User: What surface of the target does this antibody Fv cover? The target is an N-acetylglutamate synthase-like GNAT family acetyltransferase from Oikeobacillus pervagus.

Target: MLKTIRKASEKDVDRIMKFLQEAKVSTADVDSQLHPFLLLESDNGEVLATLGIHMQEGKGLLRSLVISPCVEQYEVVALFREAFKFAVEERLEKIYLYTKLNSAVDFFHLLGFQKVDVDDSPSFVKSYKQFSEAILMEKSFSV

Starting design: VH: QVQLVQSGAEVKKPGASVKVSCKASGYTFTDYRISWVRQAPGQGLEWMGVIVAGSPPEYAQKLQGRVTMTTDTSTSTAYMELRSLRSDDTAVYYCARKTIFGMDVWGQGTTVTVSS VL: DIQMTQSPSSLSASVGDRVTITCRASEDIDIFLSWYQQKPGKAPKLLIYAASILHTGVPSRFSGSGSGTDFTLTISSLQPEDFATYYCQQNQNGHTFGQGTKLEIK

Co-folded model of the target and the binder:
Amino acid sequence: MLKTIRKASEKDVDRIMKFLQEAKVSTADVDSQLHPFLLLESDNGEVLATLGIHMQEGKGLLRSLVISPCVEQYEVVALFREAFKFAVEERLEKIYLYTKLNSAVDFFHLLGFQKVDVDDSPSFVKSYKQFSEAILMEKSFSV
Amino acid sequence: QVQLVQSGAEVKKPGASVKVSCKASGYTFTDYRISWVRQAPGQGLEWMGVIVAGSPPEYAQKLQGRVTMTTDTSTSTAYMELRSLRSDDTAVYYCARKTIFGMDVWGQGTTVTVSS
Amino acid sequence: DIQMTQSPSSLSASVGDRVTITCRASEDIDIFLSWYQQKPGKAPKLLIYAASILHTGVPSRFSGSGSGTDFTLTISSLQPEDFATYYCQQNQNGHTFGQGTKLEIK
């Protein structure tokens, strides 16, 4: 199966919403004017992974990461690398993500994220904390 | 608590088929792939293929046309069938749960002996 | 096909030794390499993924390094339970295993 990564457009809204709903992930951030999303697609147009990027005040929050079981590790890494390219193009100073899994923390360290205190993060990042045990991680860029 | 339990040993003649089962427990079966790996006596590991419910299986090129991998989500069981058996198909056959981090849980293995 | 070559094919070492096993890919595989341990008569166990990240429950005496084509598994202080065969596997394109390295404890 050949898979490709691209930015979503407004034509993808229904497909993204369906994919998030099937994974029981919130669709509240997906509307008629789509926030930036990266998609991993099969060669027949099936959505295999999503990664949303919420931007405010020169900062980004990675959200709505959903991965089909058929996705390989190198494709997840490629998806994040495309998100980093997007962040640099948008002149973001920092990007954030939340995770609950200790094994995922090691993976995100490999990608250049570090644990940070939620209380020191932007207010819009704090407002997205959904679990008390969630770990906030931050990656910085040169602007 | 995550566990894969495979069917018992098989003795087959050349030209026959074998179907090995792999029953999963302790996790959501449809969220993970099942990979099949075999090991001939005294040899290394050989990847055979991978399957997840709702997607076509992927097979090793060497085995294309002789192998069929299926799942039964109602019993959380994966199956691997190898047809037109030859003596060099004698091996231990493993199933393993595949994540993006690798094959993290393995079945106990099923010995298949092909002899005339 | 991406070929994976392990070195050495076998070695003997003493408890407490530092042991190094290498794996070379026939083409660039970035960090997408895993290490597995297999003891006689047992199924393999995942040790390391993404070249350097220890799987849950793996002792800290194990470490992995490398990227591109050259990768290393290190056991910093060999224990008796480390007698096993070790396999690398690339995950970039296909699922190729190395031929294995048999580690015997003197």
């Amino acid at each position: 199966m050949l898979k490709t990564i691209r930015k979503a457009s407004e034509k993808d809204v229904d497909r993204i919403m369906k994919f998030l709903q099937e994974a029981k992930v919130s669709t509240a951030d997906v509307d008629s004017q789509l926030h930036p999303f990266l998609l991993l697609e099969s060669d027949n147009g099936e959505v295999l992974a999503t990664l949303g990027i919420h931007m405010q005040e020169g900062k980004g929050l990675l959200r709505s990461l959903v991965i089909s079981p058929c996705v390989e590790q190198y494709e997840v890494v490629a998806l994040f690398r495309e998100a980093f390219k997007f962040a640099v193009e948008e002149r973001l100073e920092k990007i954030y993500l939340y995770t609950k899994l200790n094994s995922a923390v090691d993976f995100f360290h490999l990608l250049g994220f570090q644990k940070v205190d939620v209380d020191d993060s932007p207010s819009f990042v704090k407002s997205y904390k959904q679990f008390s045990e969630a770990i906030l991680m931050e990656k910085s860029f040169s602007v | 608590q995550v566990q894969l339990v495979q069917s018992g040993a098989e003795v087959k003649k050349p030209g026959a088929s074998v179907k090995v089962s792999c029953k999963a427990s302790g996790y959501t079966f449809t969220d993970y792939r099942i990979s099949w790996v075999r090991q001939a006596p005294g040899q290394g590991l050989e990847w055979m293929g991978v399957i997840v419910a709702g997607s076509p299986p992927e097979y090793a090129q060497k085995l294309q046309g002789r192998v069929t991998m299926t799942t039964d989500t109602s019993t959380s069981t994966a199956y691997m069938e190898l047809r037109s058996l030859r003596s060099d198909d004698t091996a231990v056959y493993y199933c393993a749960r595949k994540t993006i981090f690798g094959m993290d849980v393995w079945g106990q293995g099923t010995t298949v002996t092909v002899s005339s | 096909d991406i070929q994976m070559t392990q070195s050495p094919s076998s070695l003997s070492a003493s408890v407490g030794d530092r042991v190094t096993i290498t794996c070379r890919a026939s083409e660039d595989i970035d960090i997408f390499l895993s290490w597995y341990q297999q003891k006689p008569g047992k199924a393999p166990k995942l040790l390391i993924y993404a070249a350097s990240i220890l799987h849950t429950g793996v002792p800290s005496r194990f470490s992995g390094s490398g990227s591109g084509t050259d990768f290393t598994l290190t056991i910093s202080s060999l224990q008796p339970e480390d007698f096993a065969t070790y396999y690398c596997q690339q995950n970039q394109n296909g699922h190729t295993f190395g031929q294995g390295t048999k580690l015997e404890i003197k």

Reply: It covers a loop, P69 to E72, and a helical surface that includes Q73, Y74, V76, V77, R81, F107 and L110. Numbering runs sequentially along each chain. Structures and outcomes here are all computed, with no experiment to confirm them.

User: Light-chain Y49, in the framework, grazes target Q73 and S103. True or false: Y49L is predicted to bind less well than our baseline, the starting design.

Reply: True. L49 still brushes Q73 but loses S103. The tyrosine may help support the neighbouring binding loops.

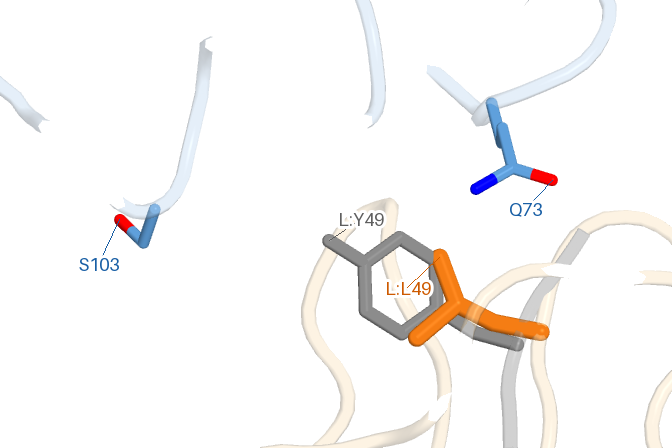
Light-chain Y49L by target Q73 and S103, with the old side chain gray, the new orange and target residues blue. These views use one predicted model apiece and draw its polar contacts as dashes; only those that persist from model to model count as bonds in the text.

User: Light-chain F32 rests against target Q73, Y74 and V77, while light-chain S52 skims target L110. Is F32Y/S52P worth pursuing?

Reply: No, predicted binding is worse. Y32 keeps the same partners and P52 settles against L110. The added hydroxyl or a stiffened loop could be responsible.

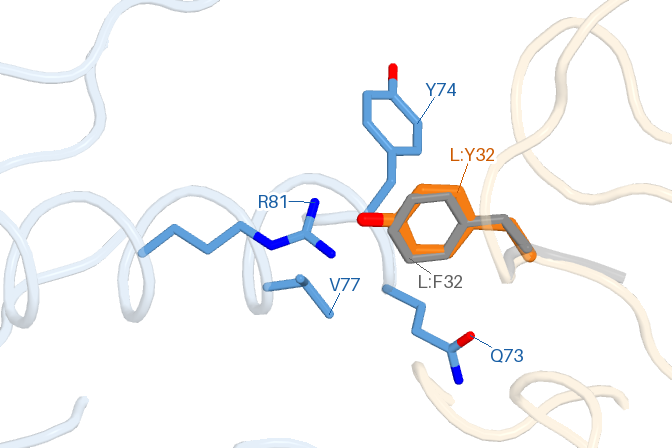
Light-chain F32Y by target Q73, Y74, V77 and R81.

User: Light-chain D30 forms a salt bridge with target R81. Would D30Y/F32L, which also removes the ring against target Y74, be a gain or a loss?

Reply: A large predicted loss. The mutant has no reliable placement, plausibly because it gives up both a charge pair and a broad packing surface.

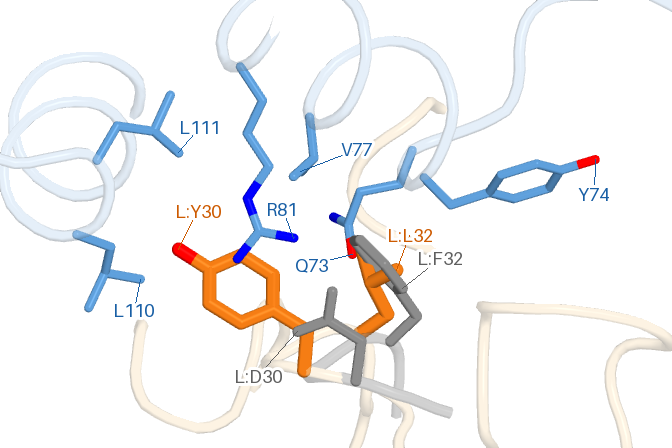
Light-chain D30Y/F32L by target Q73, Y74, V77 and R81.

User: Heavy-chain I100 lies against target Q73 and V76, its backbone hydrogen-bonded to Q73. Does I100W, together with light-chain F32Y beside target Y74, push affinity up or down?

Reply: Far down, in the prediction. The binding position becomes uncertain. Tryptophan may be too bulky here, though its effect is not isolated.

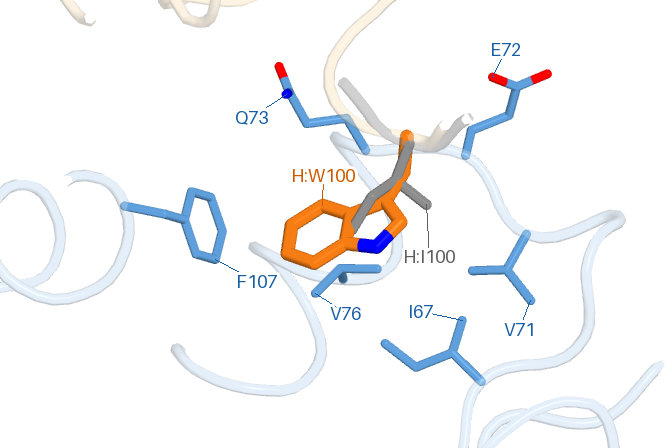
Heavy-chain I100W by target Q73, V76 and F107.

User: Claim: light-chain S52F, replacing the serine that skims target L110, binds better than the baseline. Agree or disagree?

Reply: Disagree; modelled binding is far worse. F52 presses against L110, so the contacts alone do not explain it. Perhaps the ring displaces neighbouring packing.

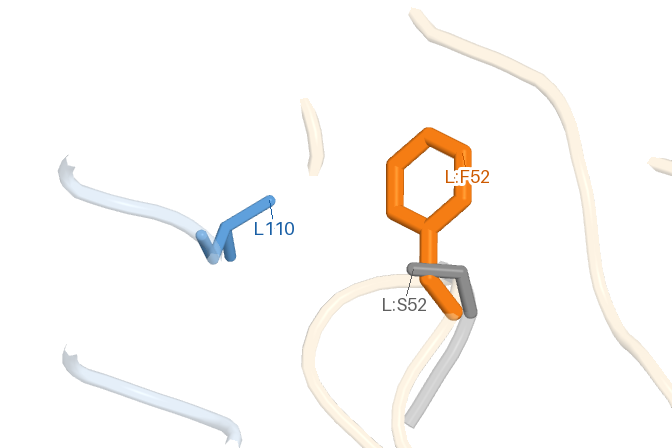
Light-chain S52F by target L110.

User: Heavy-chain F101 sits against target F107. True or false: F101Y, with light-chain Y49L near target Q73 and S103, weakens predicted binding.

Reply: True, greatly. Y101 still meets F107, and L49 brushes Q73. Y49L alone costs less, suggesting that the new hydroxyl is poorly suited to this nonpolar contact.

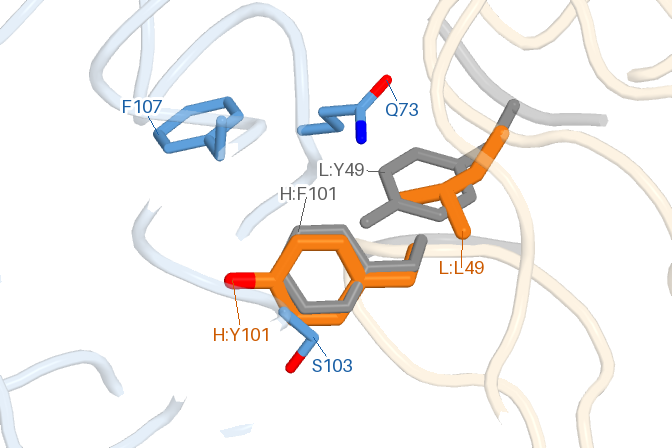
Heavy-chain F101Y and light-chain Y49L by target Q73, S103 and F107.

User: Heavy-chain D31 only just reaches target P69. Is D31T worth pursuing?

Reply: Not for binding, which is predicted to stay about the same. T31 is equally peripheral, so the aspartate seems dispensable.

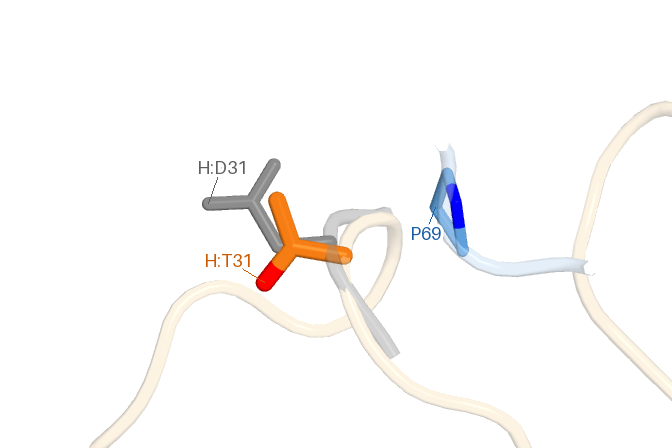
Heavy-chain D31T by target P69.

User: Light-chain D30S/Y49R replaces the partner of target R81 and the tyrosine grazing target Q73 and S103. Gain or loss?

Reply: A large computed loss, with no dependable bound arrangement. Serine cannot form the salt bridge, and arginine may fit poorly where the ring sat.

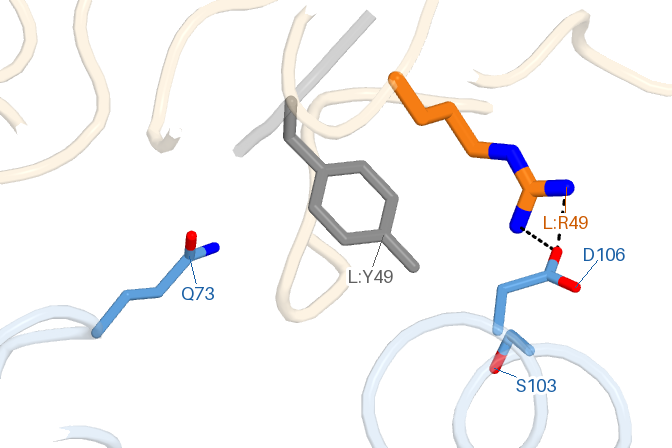
Light-chain Y49R by target Q73, S103 and D106.

User: Heavy-chain A53 has no lasting target contact, and heavy-chain D31 grazes target P69. Does D31G/A53P move affinity up or down?

Reply: Neither direction, the prediction suggests. Both positions stay peripheral, while contact with target C70 passes from heavy-chain R33 to heavy-chain V52. This edge appears tolerant.

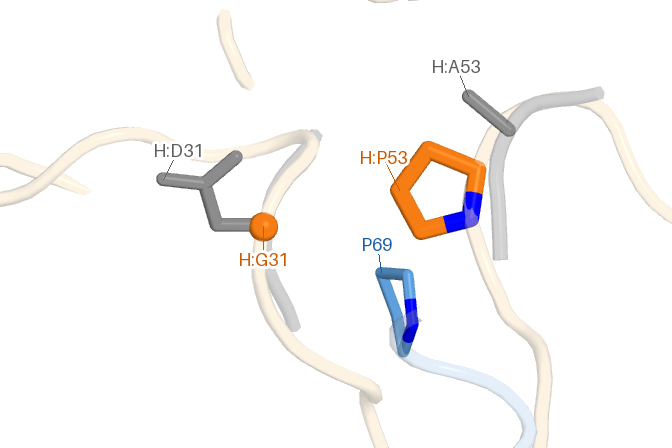
Heavy-chain D31G/A53P by target P69.

User: Light-chain Q92 lightly touches target Y74. Claim: the Q92E mutant binds better than the baseline. Agree or disagree?

Reply: Disagree; they are predicted to be about equal. Glutamate has nearly the same shape and touches Y74 just as lightly, apparently gaining nothing from its charge.

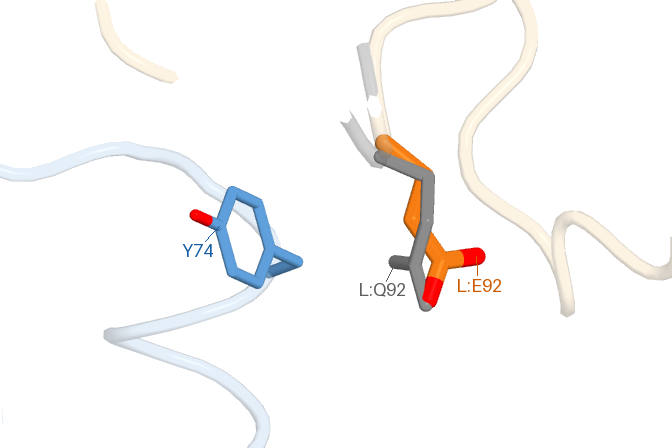
Light-chain Q92E by target Y74.

User: True or false: heavy-chain D31K, replacing the aspartate grazing target P69, binds less well than the baseline.

Reply: False; predicted binding improves, and this mutant becomes the baseline. K31 still only grazes P69, so contacts offer no explanation. Since neutral replacements bring no gain, the positive charge may matter, perhaps by attracting acidic target residues from a distance.

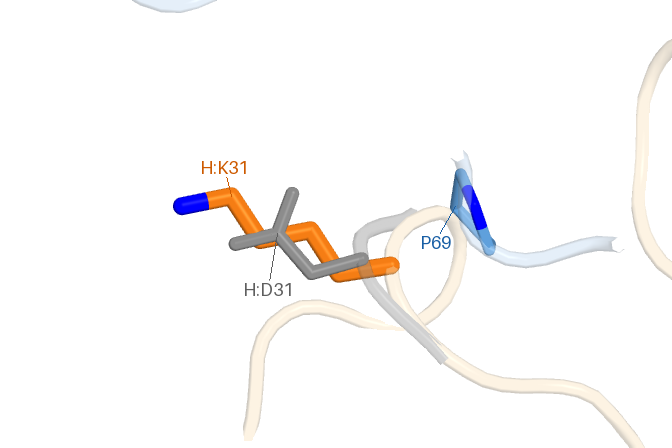
Heavy-chain D31K by target P69.

User: Heavy-chain R33 hydrogen-bonds to the target backbone at P69 and V71, lies against P69 and C70, and forms a salt bridge with E72. Is R33G worth pursuing alongside light-chain Q92L, at the fringe of target Y74?

Reply: Yes, it is predicted to bind better, and both replacements join the baseline. G33 loses all those contacts, while L92 now packs against Y74. Nonpolar packing may outweigh polar bonds that require shedding water, but neither replacement can be credited alone.

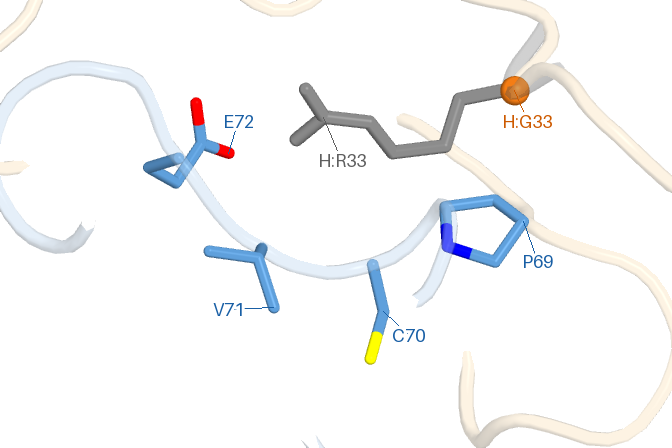
Heavy-chain R33G by target P69, C70, V71 and E72.

User: Heavy-chain I100 now contacts target V76 and keeps its backbone bond to Q73; light-chain I31 meets target L110. Would heavy-chain I100L with light-chain I31F be a gain or a loss?

Reply: A predicted gain, and both are carried forward. L100 retains those interactions and adds packing against Q73, while F31 spans target V77 and L110. Together they probably fill the helical surface more closely.

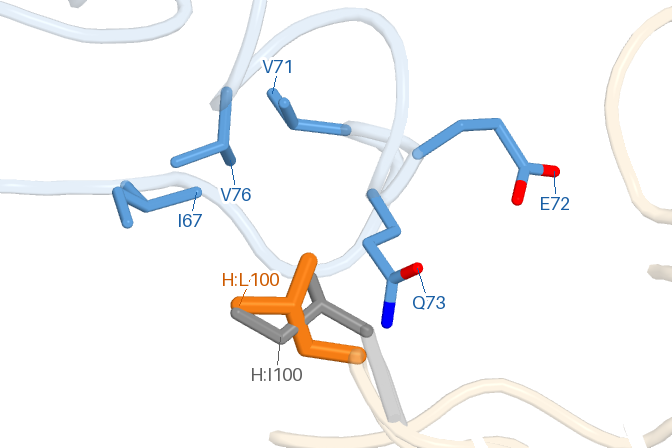
Heavy-chain I100L by target Q73 and V76.

User: Light-chain I53 rests on target D106 and L110, and light-chain S52 skims L110. Does S52D/I53Y send affinity up or down?

Reply: Sharply down, as modelled. D52 has no stable contact, while Y53 keeps both partners. Repulsion from acidic D106 or crowding by the ring could contribute.

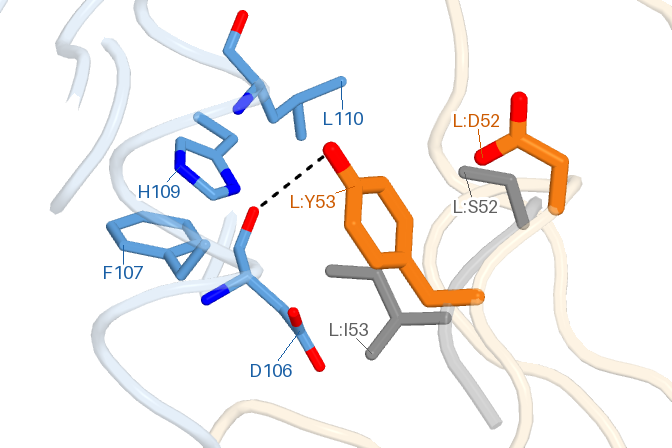
Light-chain S52D/I53Y by target D106, F107, H109 and L110.

User: Claim: light-chain D30L, replacing the aspartate paired with target R81, improves on the baseline. Agree or disagree?

Reply: Disagree; expected binding is worse. L30 finds no steady partner, which suggests that the salt bridge itself is valuable.

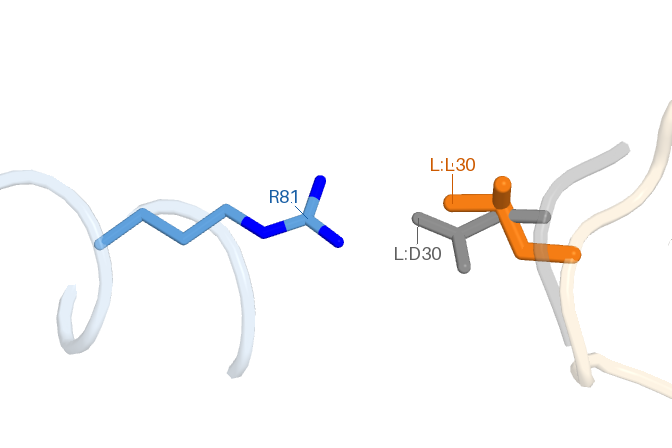
Light-chain D30L by target R81.

User: Light-chain F31 spans target V77 and L110, and light-chain L92 meets target Y74. True or false: F31Y/L92F binds less well than the baseline.

Reply: True, and the predicted drop is large. The mutant cannot be placed with confidence. A hydroxyl among nonpolar residues, or excess bulk beside Y74, may spoil the fit.

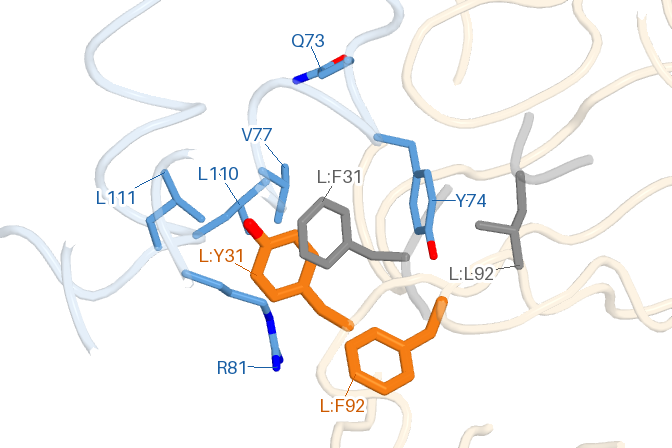
Light-chain F31Y/L92F by target Y74, V77 and L110.

User: Which design comes out best, and what does this target want?

Reply: The best carries heavy-chain D31K/R33G/I100L and light-chain I31F/Q92L. It is predicted to bind far better than the start, with a confidently modelled interface.

Final design: VH: QVQLVQSGAEVKKPGASVKVSCKASGYTFTKYGISWVRQAPGQGLEWMGVIVAGSPPEYAQKLQGRVTMTTDTSTSTAYMELRSLRSDDTAVYYCARKTLFGMDVWGQGTTVTVSS VL: DIQMTQSPSSLSASVGDRVTITCRASEDIDFFLSWYQQKPGKAPKLLIYAASILHTGVPSRFSGSGSGTDFTLTISSLQPEDFATYYCQQNLNGHTFGQGTKLEIK

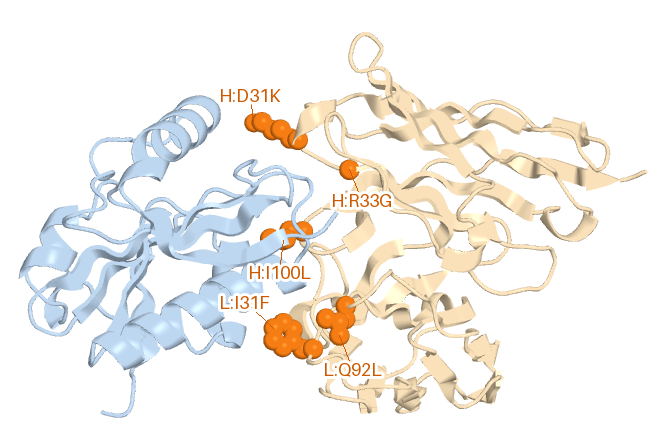
The whole final complex, with the target pale blue, the binder pale orange and side chains that differ from the start as orange spheres.

The predictions favor closely fitted nonpolar side chains over the target's helices. Light-chain F31 and F32 supply rings across target Q73, Y74, V77 and L110, while light-chain I53 and L92 supply branched side chains against target L110 and Y74, respectively. Heavy-chain L100 covers target Q73 and V76, and heavy-chain F101 meets target F107.

Around that core, they favor an acid at light-chain 30 for target R81 and lysine at heavy-chain 31. Target E72 keeps a salt bridge to heavy-chain K98 and has a hydrogen bond to light-chain H95, though no mutant tests either. Heavy-chain R33 can go, at least alongside light-chain Q92L.

The predictions argue against breaking the light-chain D30 salt bridge, shrinking light-chain Y49 to leucine, or putting a bulky ring at light-chain 52. They also disfavor adding hydroxyls to the interface phenylalanines or enlarging the branched residues into aromatics, although that evidence comes only from paired replacements.